# Nanobody replacements against a Deinococcus DUF4926 protein

Our target is a DUF4926 domain-containing protein from Deinococcus: MTEWTSYAAGMELLDTVRLNQDLPNKGLRAGAVGVIVEVYTSPDYAYEVEFVNDDGSTNVMLPLRQEQLDPM

Our starting nanobody, numbered sequentially along the chain, is: QVQLVESGGGLVQAGGSLRLSCAASGFTFRILQDAWYRQAPGKEREWVAAILVINGRTKYADSVKGRFTISRDNAKNTVYLQMNSLKPEDTAVYYCYVLSKSEYWGQGTQVTVSA

Predicted starting complex, target first:
Amino acid sequence: MTEWTSYAAGMELLDTVRLNQDLPNKGLRAGAVGVIVEVYTSPDYAYEVEFVNDDGSTNVMLPLRQEQLDPM
Amino acid sequence: QVQLVESGGGLVQAGGSLRLSCAASGFTFRILQDAWYRQAPGKEREWVAAILVINGRTKYADSVKGRFTISRDNAKNTVYLQMNSLKPEDTAVYYCYVLSKSEYWGQGTQVTVSA
Repeated sequence: MTEWTSYAAGMELLDTVRLNQDLPNKGLRAGAVGVIVEVYTSPDYAYEVEFVNDDGSTNVMLPLRQEQLDPM
Repeated sequence: QVQLVESGGGLVQAGGSLRLSCAASGFTFRILQDAWYRQAPGKEREWVAAILVINGRTKYADSVKGRFTISRDNAKNTVYLQMNSLKPEDTAVYYCYVLSKSEYWGQGTQVTVSA
């Protein structure tokens, strides 16, 4: 039943986060604000984050590590 | 120009219900998330509930789980907070929050729950 002890996980589903580095291949700059739409725990912690693309064409969604994100 | 218009606050006796609304207009980019926060006098603003637009997943603060329901009407770009079984501790200014390309906050609506 209790599989995951609530040891201080840094970020959770639906948290608002800020990108802390440029990702030019994705059209994103440091400071972009996004939302965690999924949390992965295996093989390592990763966060699926959704951002709004500046060119207005689509949302950008990609897996990021905690060190690439600042909490809001 | 972006606008968030909150409504539905007021005075209610403990055990009562209120429904808050937040109508969003003027957004040129998609809305990713809606949320409600609240701030009681002398306390920090705290998160209450959130909903993801992409898949409708919701999350609630423990203090309101089972009593409050967040929902949205995608056609109207309006988010709701149904508040049931209200307690005096729910007394606060409630703020609408919308995430799009930036964060946007409403002006707040007062909810007062009397014993």

Every structure and outcome here is a computed prediction, not a laboratory measurement.

## A50S and L99H

We begin with A50S in CDR2 and L99H in CDR3, and the modelled interaction gets much weaker. In the starting design, binder Ala50 rests against target Leu14, while binder Leu99 covers target Thr16, Val33, Gly34 and Val35. Both replacements bring polarity to largely nonpolar contacts, but the variant cannot be placed reliably, and we cannot separate their effects. The starting design remains the reference, our best so far.

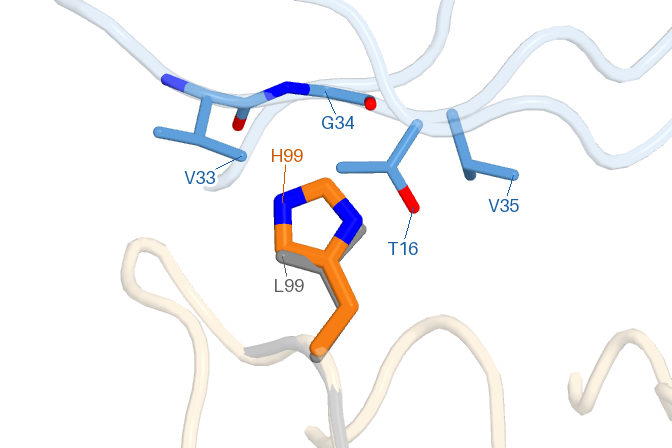
L99H laid onto the earlier pose, with the old side chain gray, the new one orange, and target Thr16, Val33, Gly34 and Val35 blue. These views use one predicted model apiece and draw its polar contacts as dashes; the text follows the consensus of the predictions, so the two can differ.

## S100T

S100T, in CDR3, is predicted to be tolerated. The serine only grazes target Val52, and threonine, with its extra methyl group, grazes target Val33 as well. Such glancing contacts seem to add little, so we keep serine.

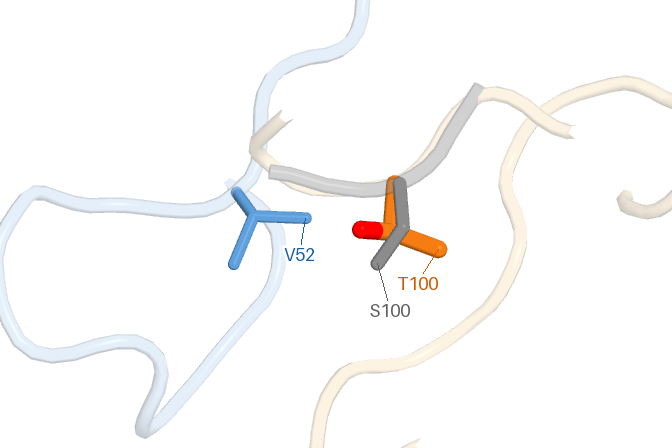
S100T beside target Val52.

## L32R and L52V

Pairing L32R in CDR1 with L52V in CDR2 is predicted to be severely damaging. Binder Leu32 sits against target Val35, Glu50, Phe51 and Val52, and binder Leu52 against target Leu14, Val35 and Val37. Arginine may bury a charge, and valine may leave a gap, but without a trustworthy pose these are guesses. Both leucines stay.

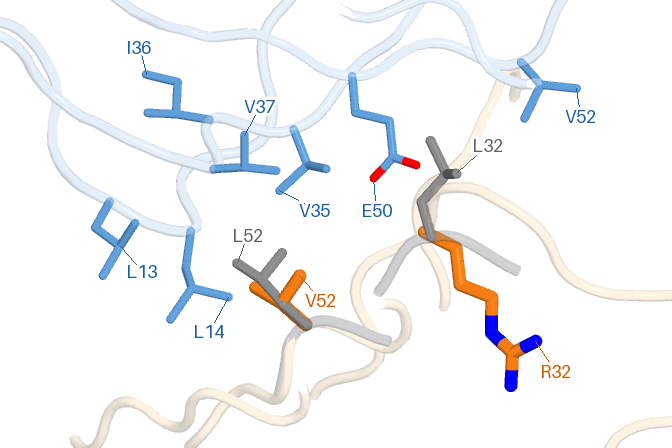
L32R and L52V laid onto the earlier pose, near target Leu14, Val35, Val37, Glu50 and Val52.

## I51N and S100P

With I51N in CDR2 and S100P in CDR3, the modelled interaction weakens sharply. Binder Ile51 and Ser100 only brush target Leu14 and Val52, respectively, and the variant has no dependable pose, so contacts do not explain this. Perhaps losing a hydrophobic side chain or constraining the backbone with proline disturbs the nanobody itself. We take neither forward.

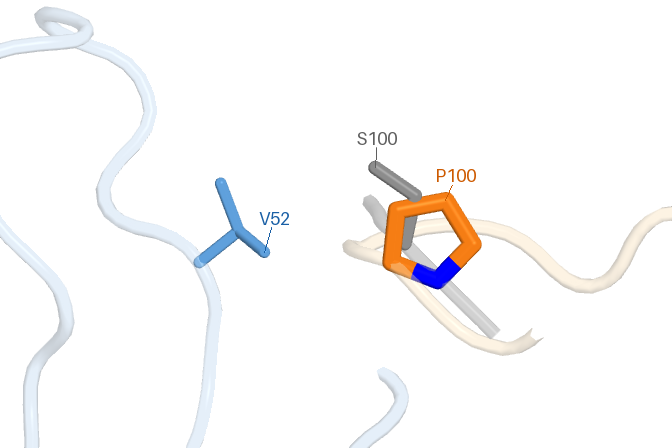
S100P laid onto the earlier pose, beside target Val52.

## F29S and I54R

Now take F29S in CDR1 with I54R in CDR2: the modelled interaction gets stronger. Binder Phe29 lies against target Val52 and Gly56, which serine hardly reaches. Binder Arg54 keeps isoleucine's contact with target Met61 and adds a salt bridge to target Glu50. Elsewhere, binder Lys59 gains a hydrogen bond to the backbone of target Leu13, while binder Gln33 loses its packing against target Leu14 and Val35.

The salt bridge is a plausible cause, though neither replacement is tested alone. This variant becomes the reference.

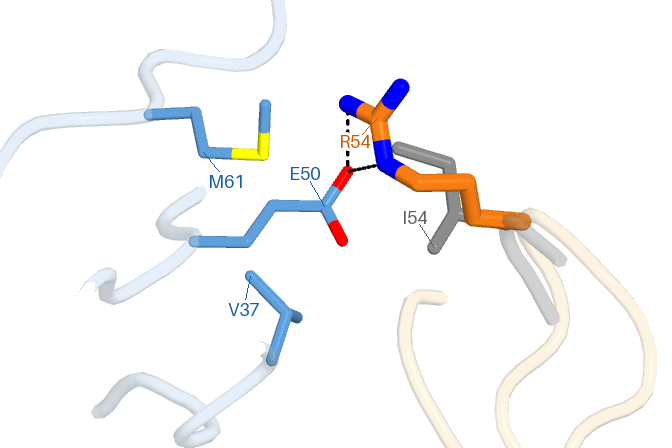
I54R with target Val37, Glu50 and Met61.

## A50S

On its own, A50S leaves the modelled interaction essentially unchanged. Alanine in this reference only skims target Leu14, and serine does the same, so there appears to be room for a hydroxyl. We retain alanine.

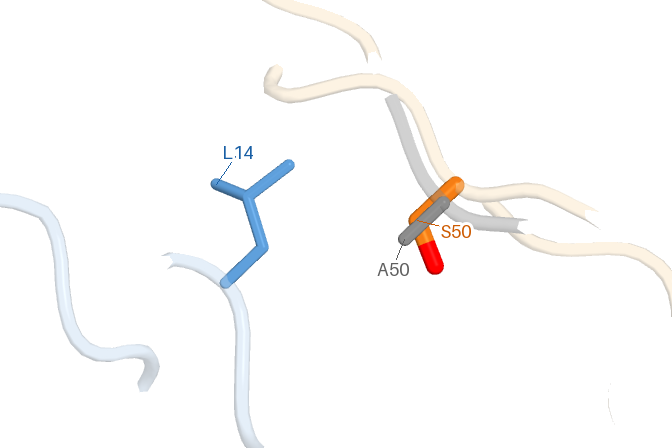
A50S beside target Leu14.

## L99H

L99H alone is predicted to be highly damaging. Histidine keeps contact with target Val33 and Gly34 and even forms a hydrogen bond to the Val33 backbone, but it gives up leucine's packing against target Thr16 and Val35. The new bond apparently cannot pay for a poorer hydrophobic fit. This replacement could well account for our first variant, too. Leucine stays.

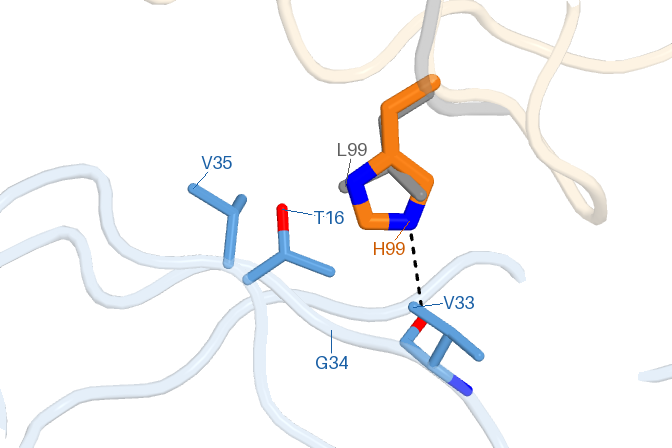
L99H with target Thr16, Val33, Gly34 and Val35.

## Q33V

In CDR1, Q33V is predicted to be neutral. Glutamine's hydrogen bond to the backbone of target Leu14 gives way to valine's contact with target Val35, and binder Arg30 gains a backbone-to-backbone hydrogen bond with target Gly56. It looks like an even trade, and the reference stands.

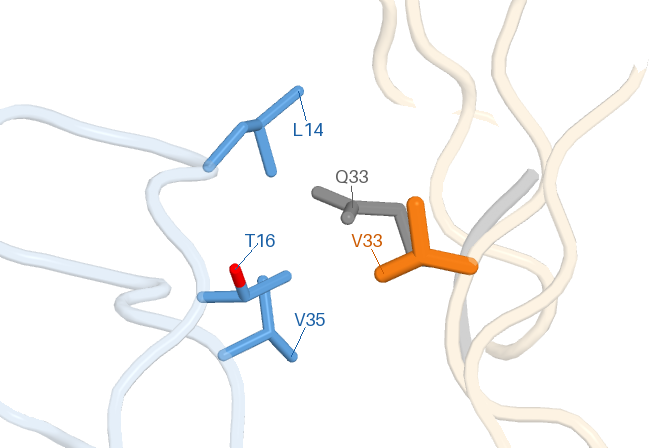
Q33V with target Leu14, Thr16 and Val35.

## Q33L

At the same position, Q33L is predicted to be advantageous. Leucine also surrenders the hydrogen bond, but settles against target Leu14. Binder Arg30 again bonds to the backbone of target Gly56, and now contacts target Val52 as well. Leucine reaches farther than valine, which may suit this hydrophobic surface better. We carry Q33L into the reference.

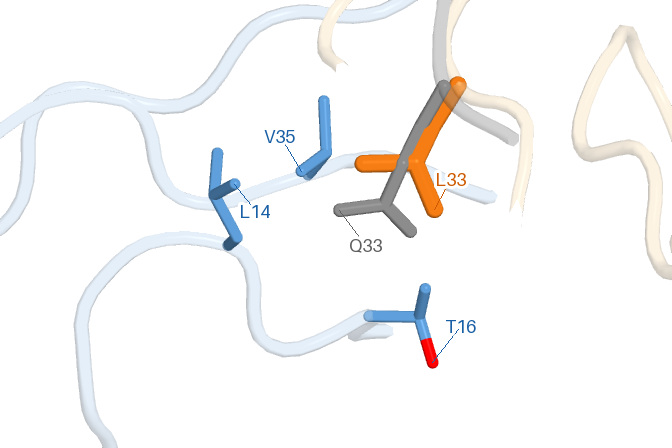
Q33L with target Leu14, Thr16 and Val35.

## L32F

Next door, L32F makes the modelled interaction far weaker. Leucine nestles among target Val35, Glu50, Phe51 and Val52, whereas the phenylalanine variant finds no convincing placement. Both side chains are hydrophobic, so the likely trouble is the size and shape of the rigid ring. We keep leucine.

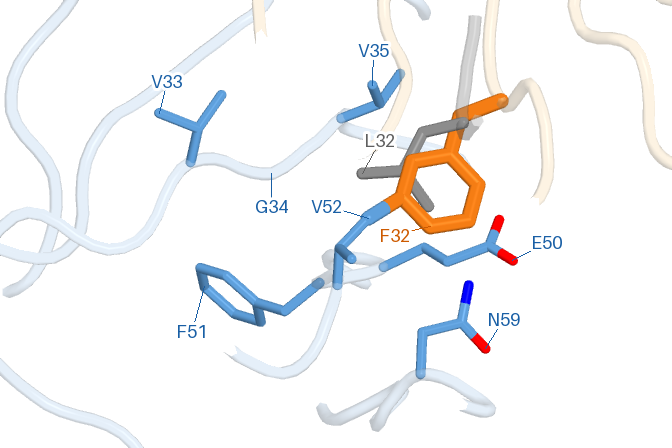
L32F near target Val35, Glu50, Phe51 and Val52.

## L99F and E103A

Two CDR3 replacements, L99F and E103A, are together predicted to be very damaging. Compared with leucine, binder Phe99 keeps target Thr16 and Val33, gains Val35, and loses Gly34 and Met72. Binder Glu103 leans on target Met72, but alanine has no stable partner.

Binder Arg54 picks up target Val37, while binder Arg30, Leu52 and Tyr97 lose packing against target Val52, Val35 and Thr16, respectively. The interface seems to shift, though we cannot assign that to either replacement. Neither is kept.

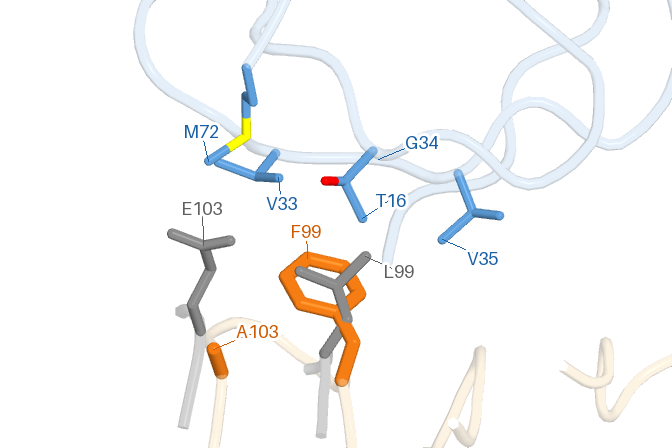
L99F and E103A with target Thr16, Val33, Gly34, Val35 and Met72.

## L33A

With L33A, the modelled interaction gets weaker. Leucine's contact with target Leu14 disappears, and alanine scarcely reaches target Val35. Binder Ala50 and Leu99 gain contacts with target Leu14 and Val35, respectively, but apparently cannot compensate. This suggests that leucine's reach matters here, so it stays.

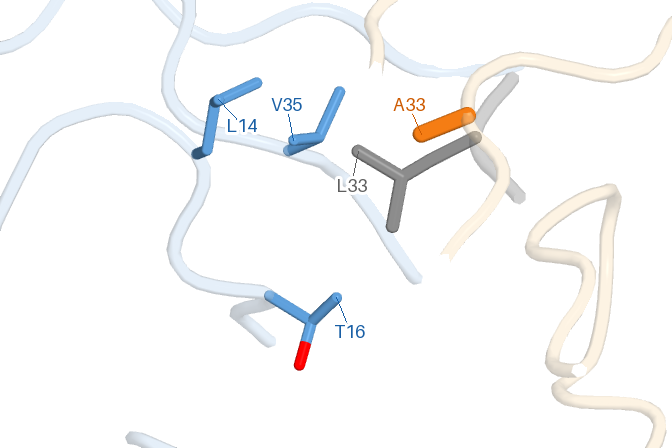
L33A with target Leu14, Thr16 and Val35.

## R30P

R30P, in CDR1, strengthens the modelled interaction. Arginine lies along target Val52, Ser57 and Thr58, with hydrogen bonds to the backbones of target Gly56 and Ser57. Proline keeps only the packing against Val52 and Thr58. However, binder Ser29 now bonds to the backbone of target Gly56, and binder Leu99 regains target Val35. Proline may hold CDR1 in a shape that suits this target loop. This is our new reference.

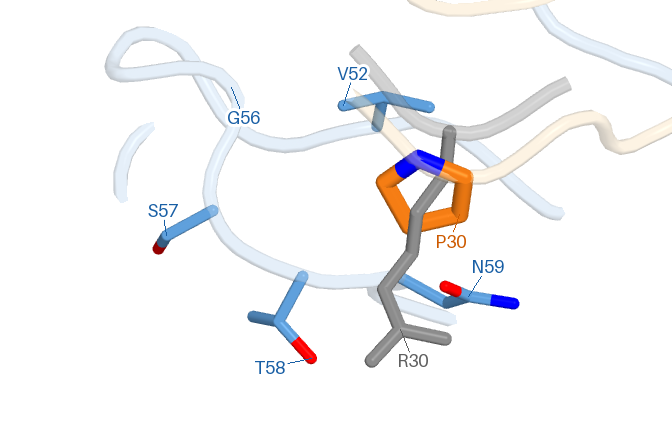
R30P with target Val52, Gly56, Ser57, Thr58 and Asn59.

## A50P

A50P, in CDR2, is predicted to be tolerated. Proline presses against target Leu14, which alanine merely brushes, yet the closer contact brings no evident benefit. As with serine, a compact replacement here seems to matter little. Alanine remains.

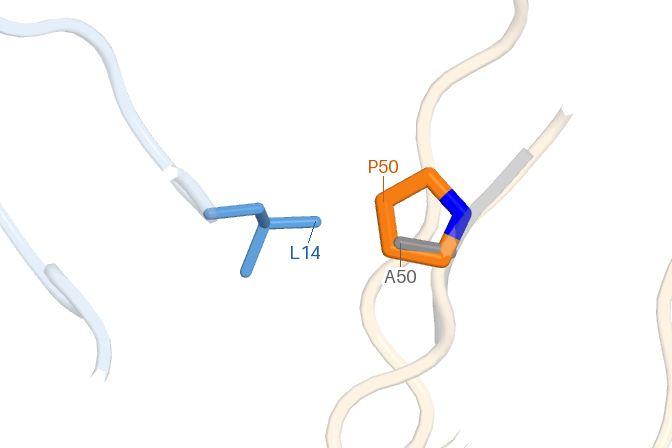
A50P beside target Leu14.

## L32F with binder Pro30

We return to L32F on the current reference, and again the modelled interaction is much weaker. Leucine still meets target Val35, Glu50, Phe51 and Val52, and the variant again lacks a reliable pose. The nearby proline apparently does nothing to accommodate the ring, so we keep leucine.

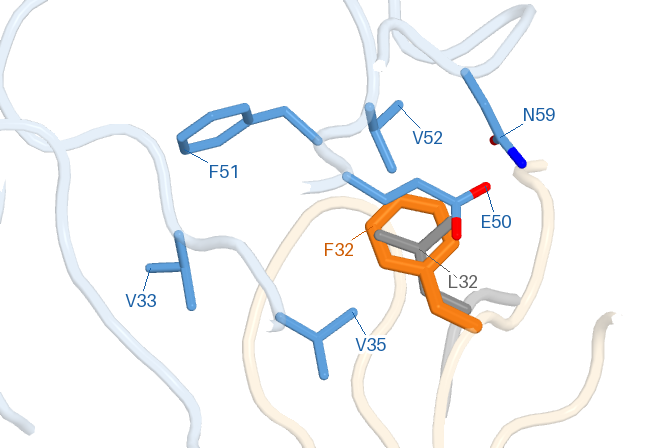
L32F near target Val33, Val35, Glu50, Phe51, Val52 and Asn59.

## S100F and E103I

Combining S100F and E103I in CDR3 greatly weakens the modelled interaction. Binder Phe100 rests on target Val52, which serine only grazes, and binder position 103 exchanges target Val33 for Thr16 and Met72. Target Thr16 also gains a hydrogen bond with binder Tyr97 and a contact with binder Leu99.

But consider CDR1: binder Ser29 loses both its bond and its packing with target Gly56, and binder Pro30 loses target Val52. The new bulk may displace that loop, although the two effects cannot be separated. The reference stands.

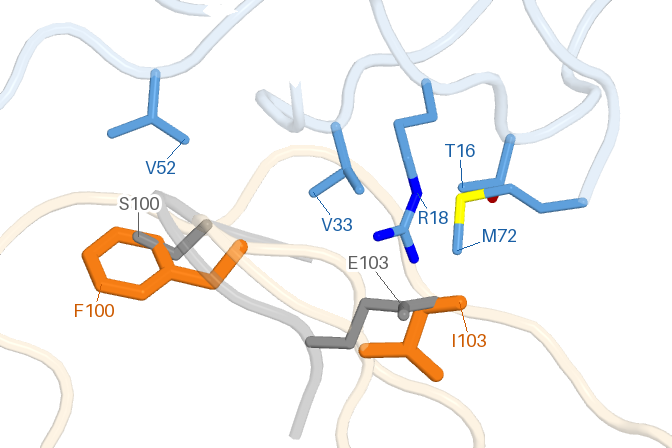
S100F and E103I with target Thr16, Arg18, Val33, Val52 and Met72.

## T28S

T28S, in CDR1, makes no appreciable difference to the modelled interaction. Threonine and serine both sit at the fringe, just skimming target Gly56, so the methyl group seems dispensable. We stay with threonine.

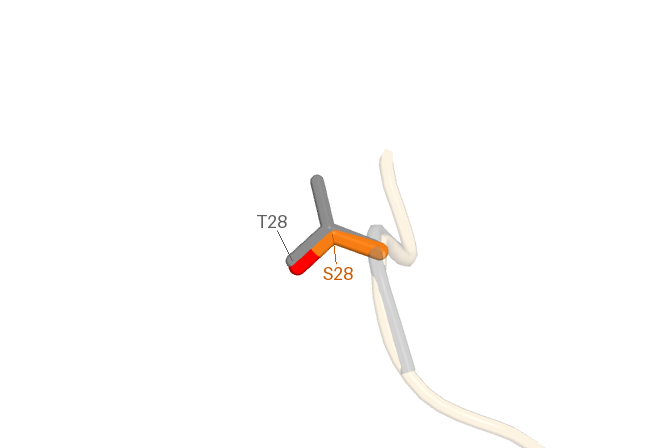
T28S, with no target residue close enough to be drawn.

## L99W

For L99W, the predicted damage is large. Tryptophan retains target Val33 and Val35 but loses Gly34. Binder Lys59 also loses its backbone bond to target Leu13, and binder Tyr97 its packing against target Thr16. Taken with the histidine and phenylalanine variants, this suggests that rings fit poorly against these target strands. Leucine is retained.

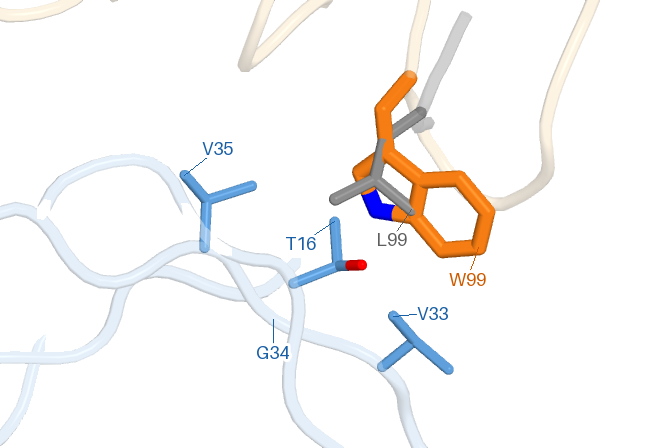
L99W with target Thr16, Val33, Gly34 and Val35.

## L52Y

In CDR2, L52Y is predicted to be tolerated. Tyrosine preserves leucine's contacts with target Leu14, Val35 and Val37, and adds packing and a hydrogen bond with target Glu50. Meanwhile, binder Leu99 loses target Val35. That loss, or the cost of stripping water from polar groups, may cancel the gain. The reference is unchanged.

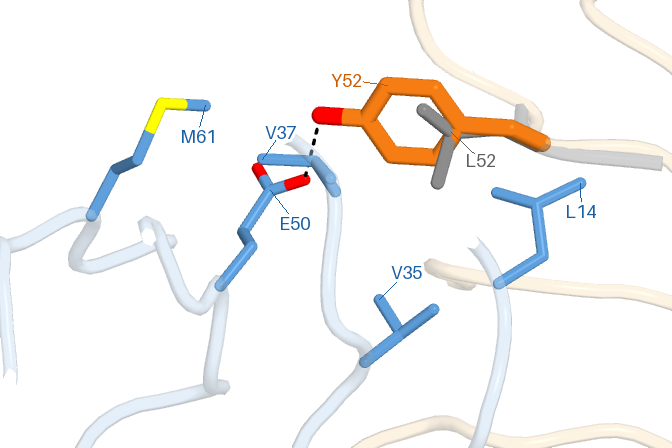
L52Y with target Leu14, Val35, Val37, Glu50 and Met61.

## F29S, R30P, Q33L and I54R together

The best design overall carries these four replacements. Its interface is predicted with confidence, and its modelled interaction is much stronger than that of the starting nanobody.

Its sequence is: QVQLVESGGGLVQAGGSLRLSCAASGFTSPILLDAWYRQAPGKEREWVAAILVRNGRTKYADSVKGRFTISRDNAKNTVYLQMNSLKPEDTAVYYCYVLSKSEYWGQGTQVTVSA

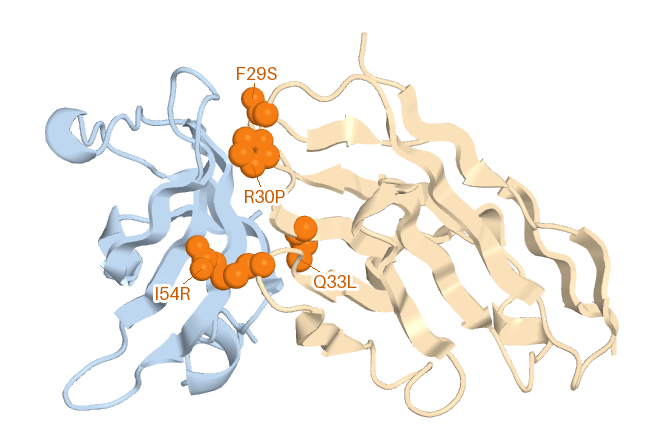
The whole final complex, with the target pale blue, the binder pale orange, and the side chains from F29S, R30P, Q33L and I54R as orange spheres.

So what does this target want? At the centre, the predictions favor leucines at binder positions 32, 33, 52 and 99, covering the hydrophobic strand surface around target Val35, which all four contact in the final model. Position 52 also accepts tyrosine.

Around that centre, they favor positive side chains facing acidic ones: binder Arg54, Arg57 and Lys59 pair with target Glu50, Glu38 and Glu12, respectively. Remember that Arg54 arrives together with Ser29, and the other two are never varied. Beside the target's Gly56 loop, they favor binder Pro30, with Ser29 supplying a hydrogen bond.

The predictions argue against phenylalanine at binder position 32, rings at 99 and alanine at 33. Arginine at 32, asparagine at 51, proline or phenylalanine at 100, and removing glutamate at 103 are suspect, but only from paired replacements. Conservative changes at 28, 50 and 100 offer little. Above all, the predictions favor preserving the close hydrophobic fit over adding a hydrogen bond at its expense.